# Mutations in a minibinder designed against the 5'-nucleotidase SurE

The target was the 5'-nucleotidase SurE from Eubacteriales, possibly a single domain of it. The site spanned several strands and their neighboring loops and helices, and mixed nonpolar and charged residues. All structures and binding outcomes here came from computational prediction, not measurement.

Target sequence: MNILVTNDDGIRAAGIRALVQALSGAADVFVCAPDSQRSGKSHSLSITESVSVMPARMPGAASAFETTGSPADCVKLGLQLAEEAGMPIDMVYAGINLGGNIGCDTHYSGTVGAAMEGAFFGLPSVAVSVESMNGSHDIRHFGMACELALRALEEAPKLPPGTILNINTPDIPREELQGVRLTRLGHRYYNDTFRRQPDGSYRLGGSPHRVKEDDPEGLDVTAVRSGWASVTPIHYDYTDYSSFDIVRDWVSGDRDPE

Starting minibinder, 83 residues: RRFKYYDDDKDYKMSDAQIKVFKAFLKNTFESEGFEGAKLVDDLSREEAQEFFDLLLDVVEEKGRYLTAEEFVEEFERFLRER

Here is the predicted structure of the unmutated complex.
């Protein structure tokens, strides 16, 4: 089994090294990752600029490349490079991200975006992140994330094409974990507004997600903040099939002449 | 630490599989430039492939930027002359 691994934090980040080590005993790992951290660029591609690629060192990987491209570029390019080397890819992993990708943040995530790119190619794909519990990017506890990533080798291929697994674990000692939960994406609870600056520019400001004491909806945000690992299946197809009847009536329903 | 940082990656040795992928990358790059010497990549020993891999990474670090396909060819030609 050949697995493409990429990330958002860059090829030298602790999370991708942990993920490659965790997977290398069970799969042949092909790495293609950004040369440095690519901040908050969701599912973006390098359309107007070429990207550079260079062979890289990654112990445990069957091969590794770094690139000036985005995480999504790394998936497109990595699939091509692996194919050219006679190592066609069976699954895509993005992670382990230093910081969670939960709720509405998934729409801004390069980690989730890279996994979604894998799903565009019809591949089982997994995004793995560890949520800081204190606001620091000094992430220390990858153990549960690595275990869930290993389990996803068997479980993600069972999902329909176009669906990825979004795995988030809290950065706490393993013995403090409450367990693992199936979750849905949380809602946006930010009070994000642009605030006028003294120089006339505007800067986003806002509060972080609020933590609810109970979780009747099974939200990823609440689970992770409460000490649970979160597994959320999400898909890239934005079609809202439940709204078809409303839109169909408008589009194809001419009013009777009156 | 529970997950080792690879600050000592300089001791990295490619497996046979990694050498095969590296050679494929080189040949594709050289062929895209029309370099007639692309076939010479197949003649690299394991030790020569490892040495050239390490050389490329050192050159990139020294330049502070990545190589163009033409520069990959230039470094390979230099490597062949000096072996």
């Amino acid at each position: 089994m050949n697995i493409l691994v990429t990330n958002d934090d860059g090829i030298r980040a602790a999370g991708i090294r942990a993920l490659v080590q965790a997977l290398s005993g069970a799969a042949d790992v092909f790495v293609c990752a950004p040369d440095s951290q690519r901040s908050g660029k969701s599912h973006s591609l390098s359309i107007t600029e070429s990207v550079s690629v260079m062979p890289a060192r990654m112990p445990g990987a069957a091969s590794a490349f770094e690139t000036t491209g985005s995480p999504a570029d790394c998936v497109k390019l990595g699939l091509q490079l692996a194919e050219e080397a006679g190592m066609p890819i069976d699954m895509v992993y993005a992670g382990i991200n230093l910081g969670g990708n939960i709720g509405c943040d998934t729409h801004y995530s390069g980690t989730v975006g890279a996994a979604m790119e894998g799903a565009f190619f019809g591949l089982p794909s997994v995004a793995v992140s560890v949520e800081s519990m204190n606001g620091s990017h000094d992430i220390r506890h990858f153990g549960m994330a690595c275990e869930l990533a290993l389990r996803a080798l068997e479980e993600a291929p069972k999902l329909p094409p176009g669906t990825i697994l979004n795995i988030n674990t809290p950065d706490i000692p393993r013995e403090e974990l409450q367990g693992v939960r199936l979750t849905r994406l949380g809602h946006r609870y930010y009070n994000d507004t642009f605030r006028r600056q003294p120089d006339g520019s505007y800067r986003l400001g806002g509060s972080p997600h609020r933590v609810k004491e109970d979780d009747p909806e099974g939200l990823d945000v609440t689970a992770v903040r409460s000490g649970w690992a979160s597994v959320t299946p999400i898909h890239y197809d934005y079609t809202d099939y439940s709204s078809f009847d409303i839109v169909r009536d408008w589009v194809s329903g001419d009013r009777d002449p009156e | 630490r529970r997950f080792k940082y690879y600050d000592d990656d300089k001791d990295y040795k490619m497996s046979d599989a990694q050498i095969k992928v590296f050679k494929a990358f080189l040949k594709n790059t050289f062929e895209s430039e029309g370099f007639e010497g692309a076939k010479l990549v197949d003649d690299l020993s394991r030790e020569e492939a490892q040495e050239f891999f390490d050389l490329l990474l050192d050159v990139v670090e020294e330049k502070g930027r990545y190589l163009t396909a033409e520069e990959f060819v230039e470094e390979f030609e230099r490597f062949l002359r000096e072996r």

Each candidate carried mutations in the binder and was compared with the parent sequence, the best design up to that point.

## 1. Lysine 4 to serine

Lysine 4, a binder loop residue without lasting target contact, was changed to serine. Predicted binding was essentially unchanged, and the parent sequence was kept. The serine only grazed target Arg12, suggesting a peripheral position.

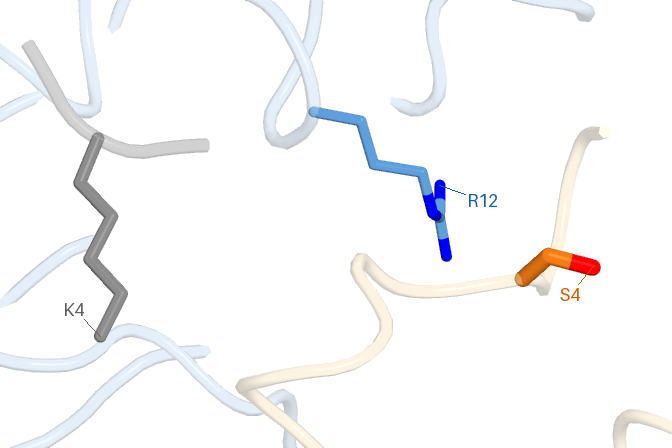
Lysine 4 to serine near target Arg12, with the old binder laid onto the new pose (old side chain gray, new orange, target residues blue). In every panel, a dashed line is a polar contact in that particular model; the description keeps to bonds found in a majority of the models.

## 2. Phenylalanine 22 to glutamine, phenylalanine 53 to proline

Binder Phe22 (helix 2) and Phe53 (helix 4) both rested against target Pro55, and Phe53 also met target Arg57. Replaced by glutamine and proline respectively, they gave a far poorer predicted binder, which was discarded. No reliable placement was found. Lost aromatic cover over Pro55 or a proline-distorted helix could have been responsible.

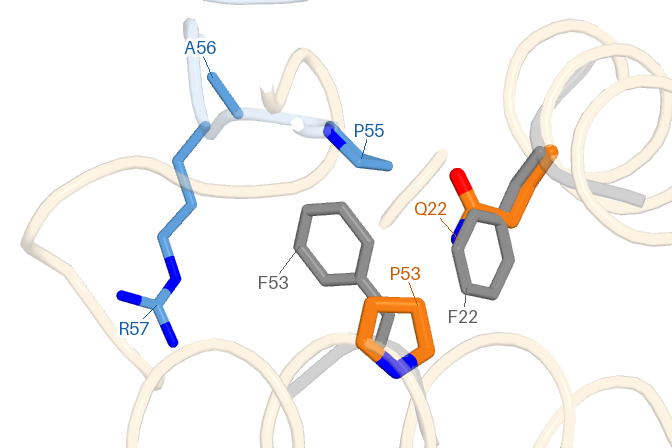
Phenylalanine 22 to glutamine and phenylalanine 53 to proline, laid onto the parent's pose beside target Pro55, Ala56 and Arg57.

## 3. Aspartate 9 to asparagine

Binder Asp9, in helix 1, formed a salt bridge with target Arg17, made a backbone hydrogen bond to target Arg57, and touched target Pro59. Asparagine ranked about the same and was not adopted. It retained the Arg57 and Pro59 contacts without the salt bridge, which apparently contributed little in this geometry.

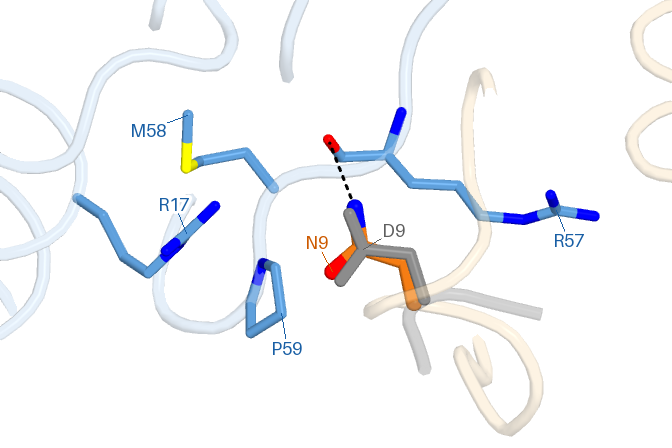
Aspartate 9 to asparagine, with target Arg17, Arg57 and Pro59.

## 4. Alanine 17 to lysine

Binder Ala17, in helix 2, only brushed target Ala62. With lysine there, predicted binding was stronger, and the candidate became the parent sequence. The lysine lay along target Ala62 and Met87 and formed a salt bridge with target Asp28. Its long nonpolar stem and charged tip probably suited this mixed surface.

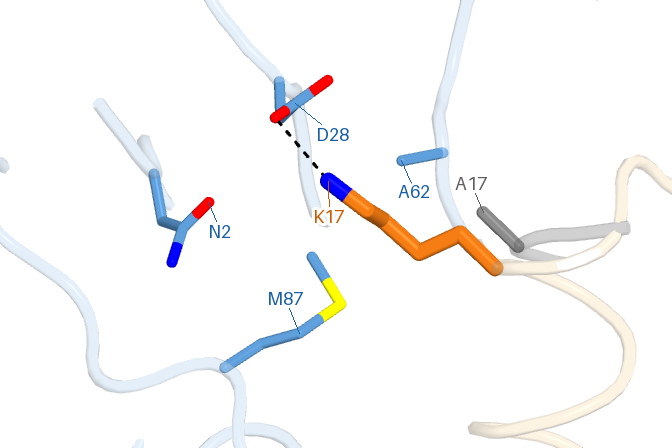
Alanine 17 to lysine, with target Asp28, Ala62 and Met87.

## 5. Tyrosine 12 to arginine

Tyrosine 12, in a binder loop against target Arg57, Met58 and Pro59, was mutated to arginine. The candidate ranked far worse and was dropped. It could not be positioned with confidence, perhaps because the new positive charge was repelled by target Arg57.

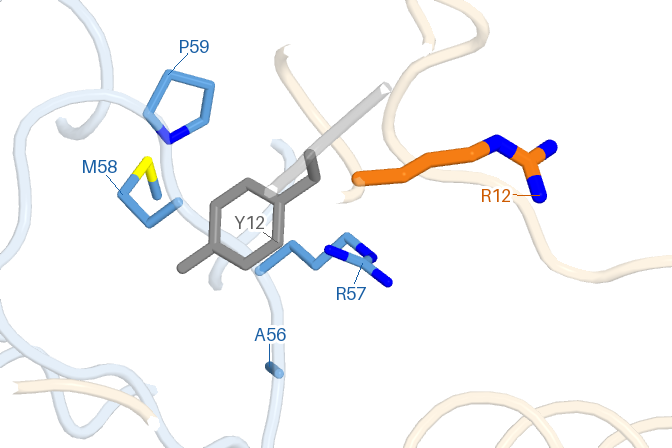
Tyrosine 12 to arginine, with target Arg57, Met58 and Pro59.

## 6. Aspartate 9 to glutamate

In the current parent sequence, binder Asp9 touched only target Pro59. Glutamate made a better predicted binder and was carried forward. It restored the salt bridge with target Arg17 while contacting target Arg57 and Pro59. Since aspartate and asparagine had performed alike, the extra reach probably mattered more than charge alone.

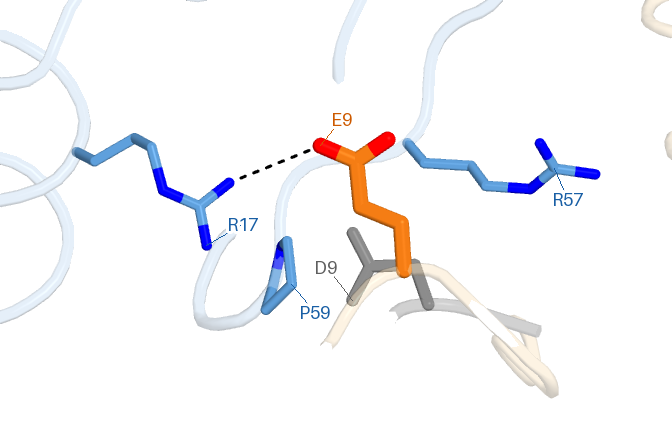
Aspartate 9 to glutamate, with target Arg17, Arg57 and Pro59.

## 7. Tyrosine 6 to lysine

Binder loop residue Tyr6 lay against target Arg12 and Arg17 and hydrogen-bonded to the Arg12 backbone. Its mutation to lysine ranked better and was retained. The lysine made no persistent contact, and binder Asp8 lost a salt bridge with target Arg17, but binder Tyr5 gained packing and a backbone hydrogen bond at target Arg57. Loop rearrangement may have helped, though the contacts gave no clear explanation.

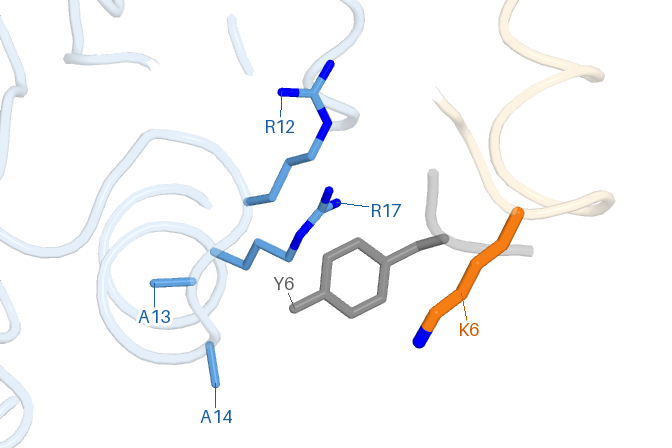
Tyrosine 6 to lysine, with target Arg12 and Arg17.

## 8. Tyrosine 12 to methionine, glutamine 18 to methionine

Binder Tyr12 contacted target Arg57 and Pro59, while binder Gln18, in helix 2, touched target Ala62 and hydrogen-bonded to the backbone of target Ala61. Both became methionine. Predicted binding was stronger, so both passed into the parent sequence.

Binder Met12 stayed against target Arg57, and binder Met18 met target Ala62 through packing and a backbone-to-backbone hydrogen bond. Flexible nonpolar chains may have fitted this loop well, but neither mutation could be credited alone.

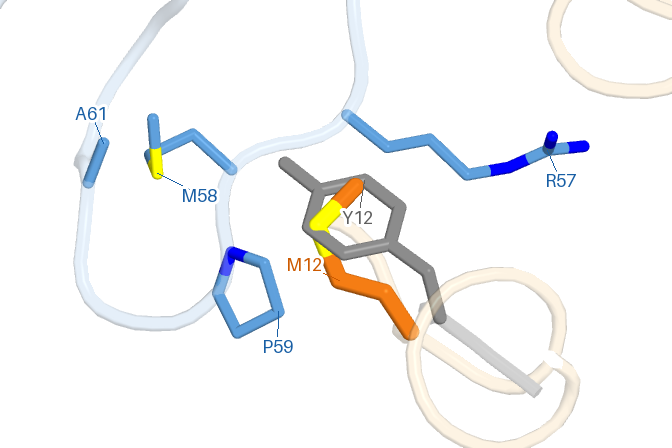
Tyrosine 12 to methionine, with target Arg57, Met58 and Pro59.

## 9. Lysine 10 to arginine

Lysine 10, in binder helix 1 and in marginal contact with target Arg57, was changed to arginine. The ranking hardly moved, and the parent sequence stood. The arginine sat near the like-charged target Arg57, but exchanging one positive residue for another presumably altered little.

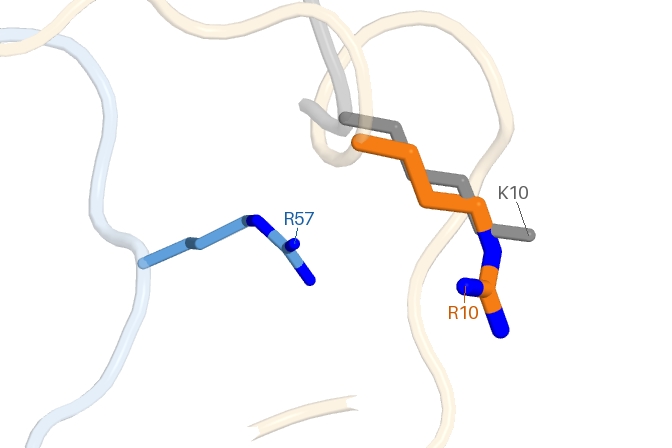
Lysine 10 to arginine, beside target Arg57.

## 10. Lysine 17 to tyrosine, aspartate 54 to glutamate

Binder Lys17 touched target Met87 and paired with target Asp28, while binder Asp54, in helix 4, formed a salt bridge with target Arg57. They became tyrosine and glutamate respectively. Predicted binding was far weaker, and the candidate was set aside. Its placement was uncertain. Tyrosine could not supply a salt bridge and glutamate may have misaligned one, but their effects were not separated.

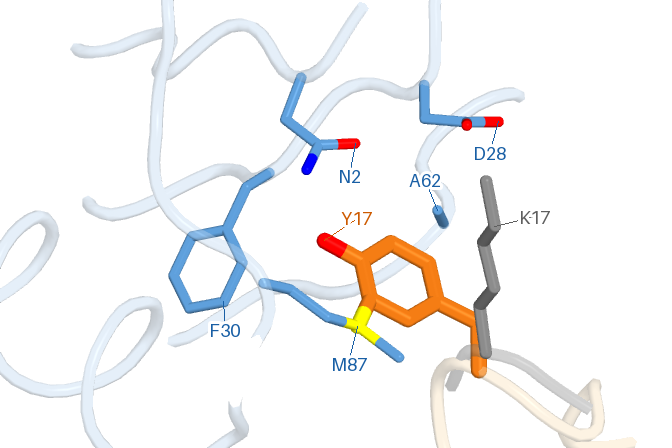
Lysine 17 to tyrosine, with target Asp28, Ala62 and Met87.

## 11. Valine 60 to alanine, glutamate 71 to aspartate

Binder Val60, in helix 4, touched target Met54, whereas binder Glu71, in helix 5, had no regular target contact. They were shortened to alanine and aspartate respectively. The result was a better predicted binder and the new parent sequence.

Binder Ala60 still met target Met54, now joined by binder Phe3 and Leu67, and binder Tyr66 gained a hydrogen bond to the backbone of target Thr67. Binder Asp71 remained out of contact. Less bulk may have allowed a closer fit around Met54, although neither mutation was tested alone.

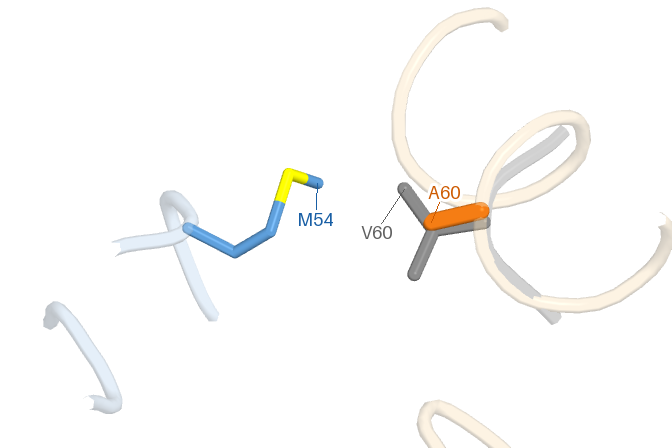
Valine 60 to alanine, beside target Met54.

## 12. Phenylalanine 3 to tryptophan, lysine 10 to proline

Binder loop residue Phe3, against target Met54 and Glu66, became tryptophan, and binder Lys10, which skimmed target Arg57, became proline. This candidate ranked worse and was not kept. Tryptophan made the same contacts and proline made no stable ones, so contacts explained little. Proline may have disturbed helix 1, or the larger ring may have fitted less well.

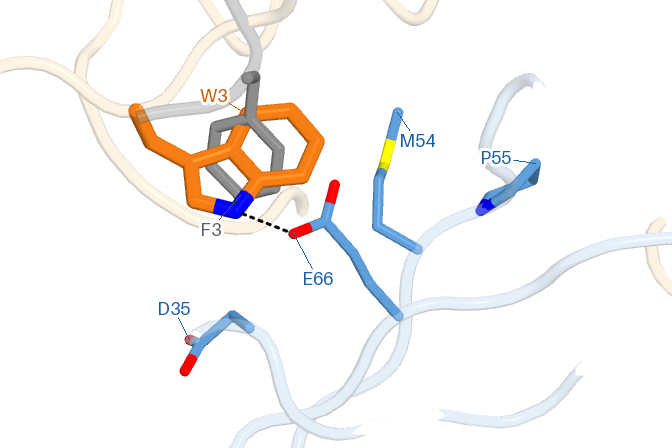
Phenylalanine 3 to tryptophan near target Met54 and Glu66, with the old binder laid onto the new pose.

## 13. Phenylalanine 53 to glutamine, phenylalanine 72 to leucine

Binder Phe53 contacted target Pro55 and Arg57, and binder Phe72, in helix 5, covered target Met54 and Pro55. With glutamine and leucine in their respective places, predicted binding was much weaker, and the parent sequence remained. The glutamine reached only Pro55, the leucine left the interface, and binder Ala60 lost target Met54. The pair of mutations probably left this nonpolar patch underfilled.

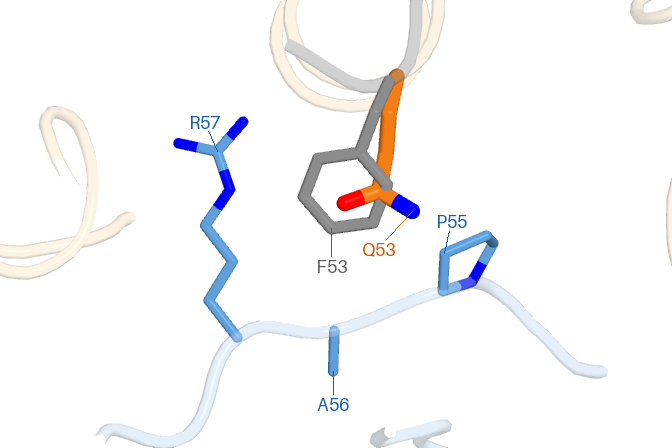
Phenylalanine 53 to glutamine, with target Pro55, Ala56 and Arg57.

## 14. Lysine 10 to leucine, leucine 57 to tyrosine

Binder Lys10, at the fringe of target Arg57, became leucine. Binder Leu57, in helix 4 against target Pro55, Ala56 and Arg57, became tyrosine. The candidate ranked much worse and was abandoned.

Binder Leu10 remained marginal, while binder Tyr57 shifted to target Met54 and Pro55, hydrogen-bonding to the latter's backbone. Binder Phe3 lost target Met54, and binder Lys20 and Val21 lost target Met87. The bulkier ring may have displaced the binder, though the mutation at position 10 could also have contributed.

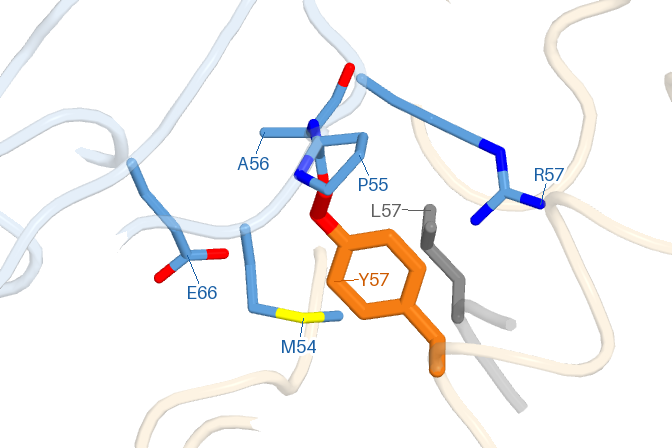
Leucine 57 to tyrosine, with target Met54, Pro55, Ala56 and Arg57.

## 15. Phenylalanine 25 to leucine

Binder Phe25, in helix 2, nestled against target Val53, Pro55 and Phe65. Leucine produced a far poorer predicted binder and was rejected. It no longer reached target Val53, binder Phe72 lost target Pro55, and binder Asn28 lost its hydrogen bond to target Glu84. The full aromatic ring apparently filled this patch and supported neighboring contacts.

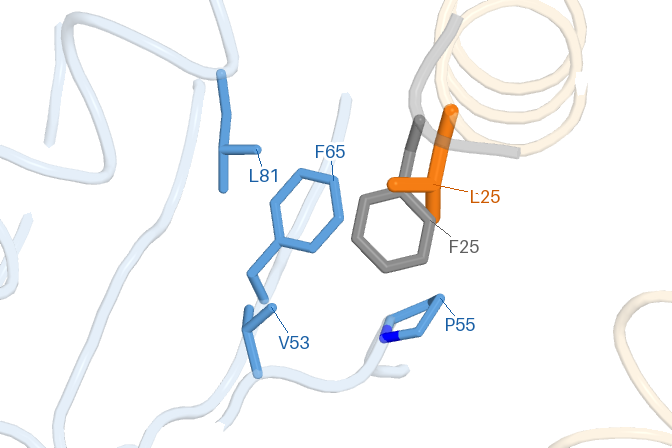
Phenylalanine 25 to leucine, with target Val53, Pro55 and Phe65.

## Final design and the target's preferences

Candidate 11 was the best overall, ranking far better than the starting design with a confidently predicted interface. It carried Lys6, Glu9, Met12, Lys17, Met18, Ala60 and Asp71.

Final sequence: RRFKYKDDEKDMKMSDKMIKVFKAFLKNTFESEGFEGAKLVDDLSREEAQEFFDLLLDVAEEKGRYLTAEDFVEEFERFLRER

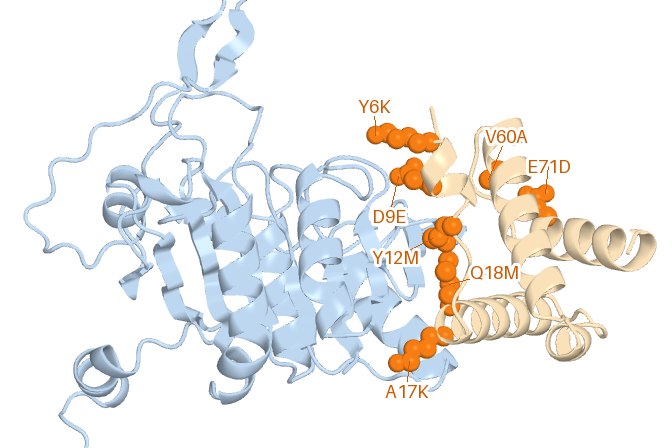
The final complex, with the target pale blue, the binder pale orange and side chains differing from the start as orange spheres.

The predictions favored close nonpolar cover of target Val53, Met54, Pro55 and Phe65. Binder Phe25 had the most direct support. Phe22, Phe53, Leu57 and Phe72 also lined this patch, but were replaced only in paired mutations, all of which ranked far worse. Binder Ala60 fitted beside target Met54, and binder Val21 and Tyr66, never varied, made broad contacts on either side.

Around this core, the predictions favored long, oppositely charged side chains: binder Lys17 for target Asp28 and binder Glu9 for target Arg17. Target Arg57 was met by binder Asp54 and Tyr5 and by an uncharged residue at position 12. The predictions argued against arginine at binder position 12 and leucine at 25, and less conclusively against prolines in helices, added bulk at 57, or giving up the central aromatic rings.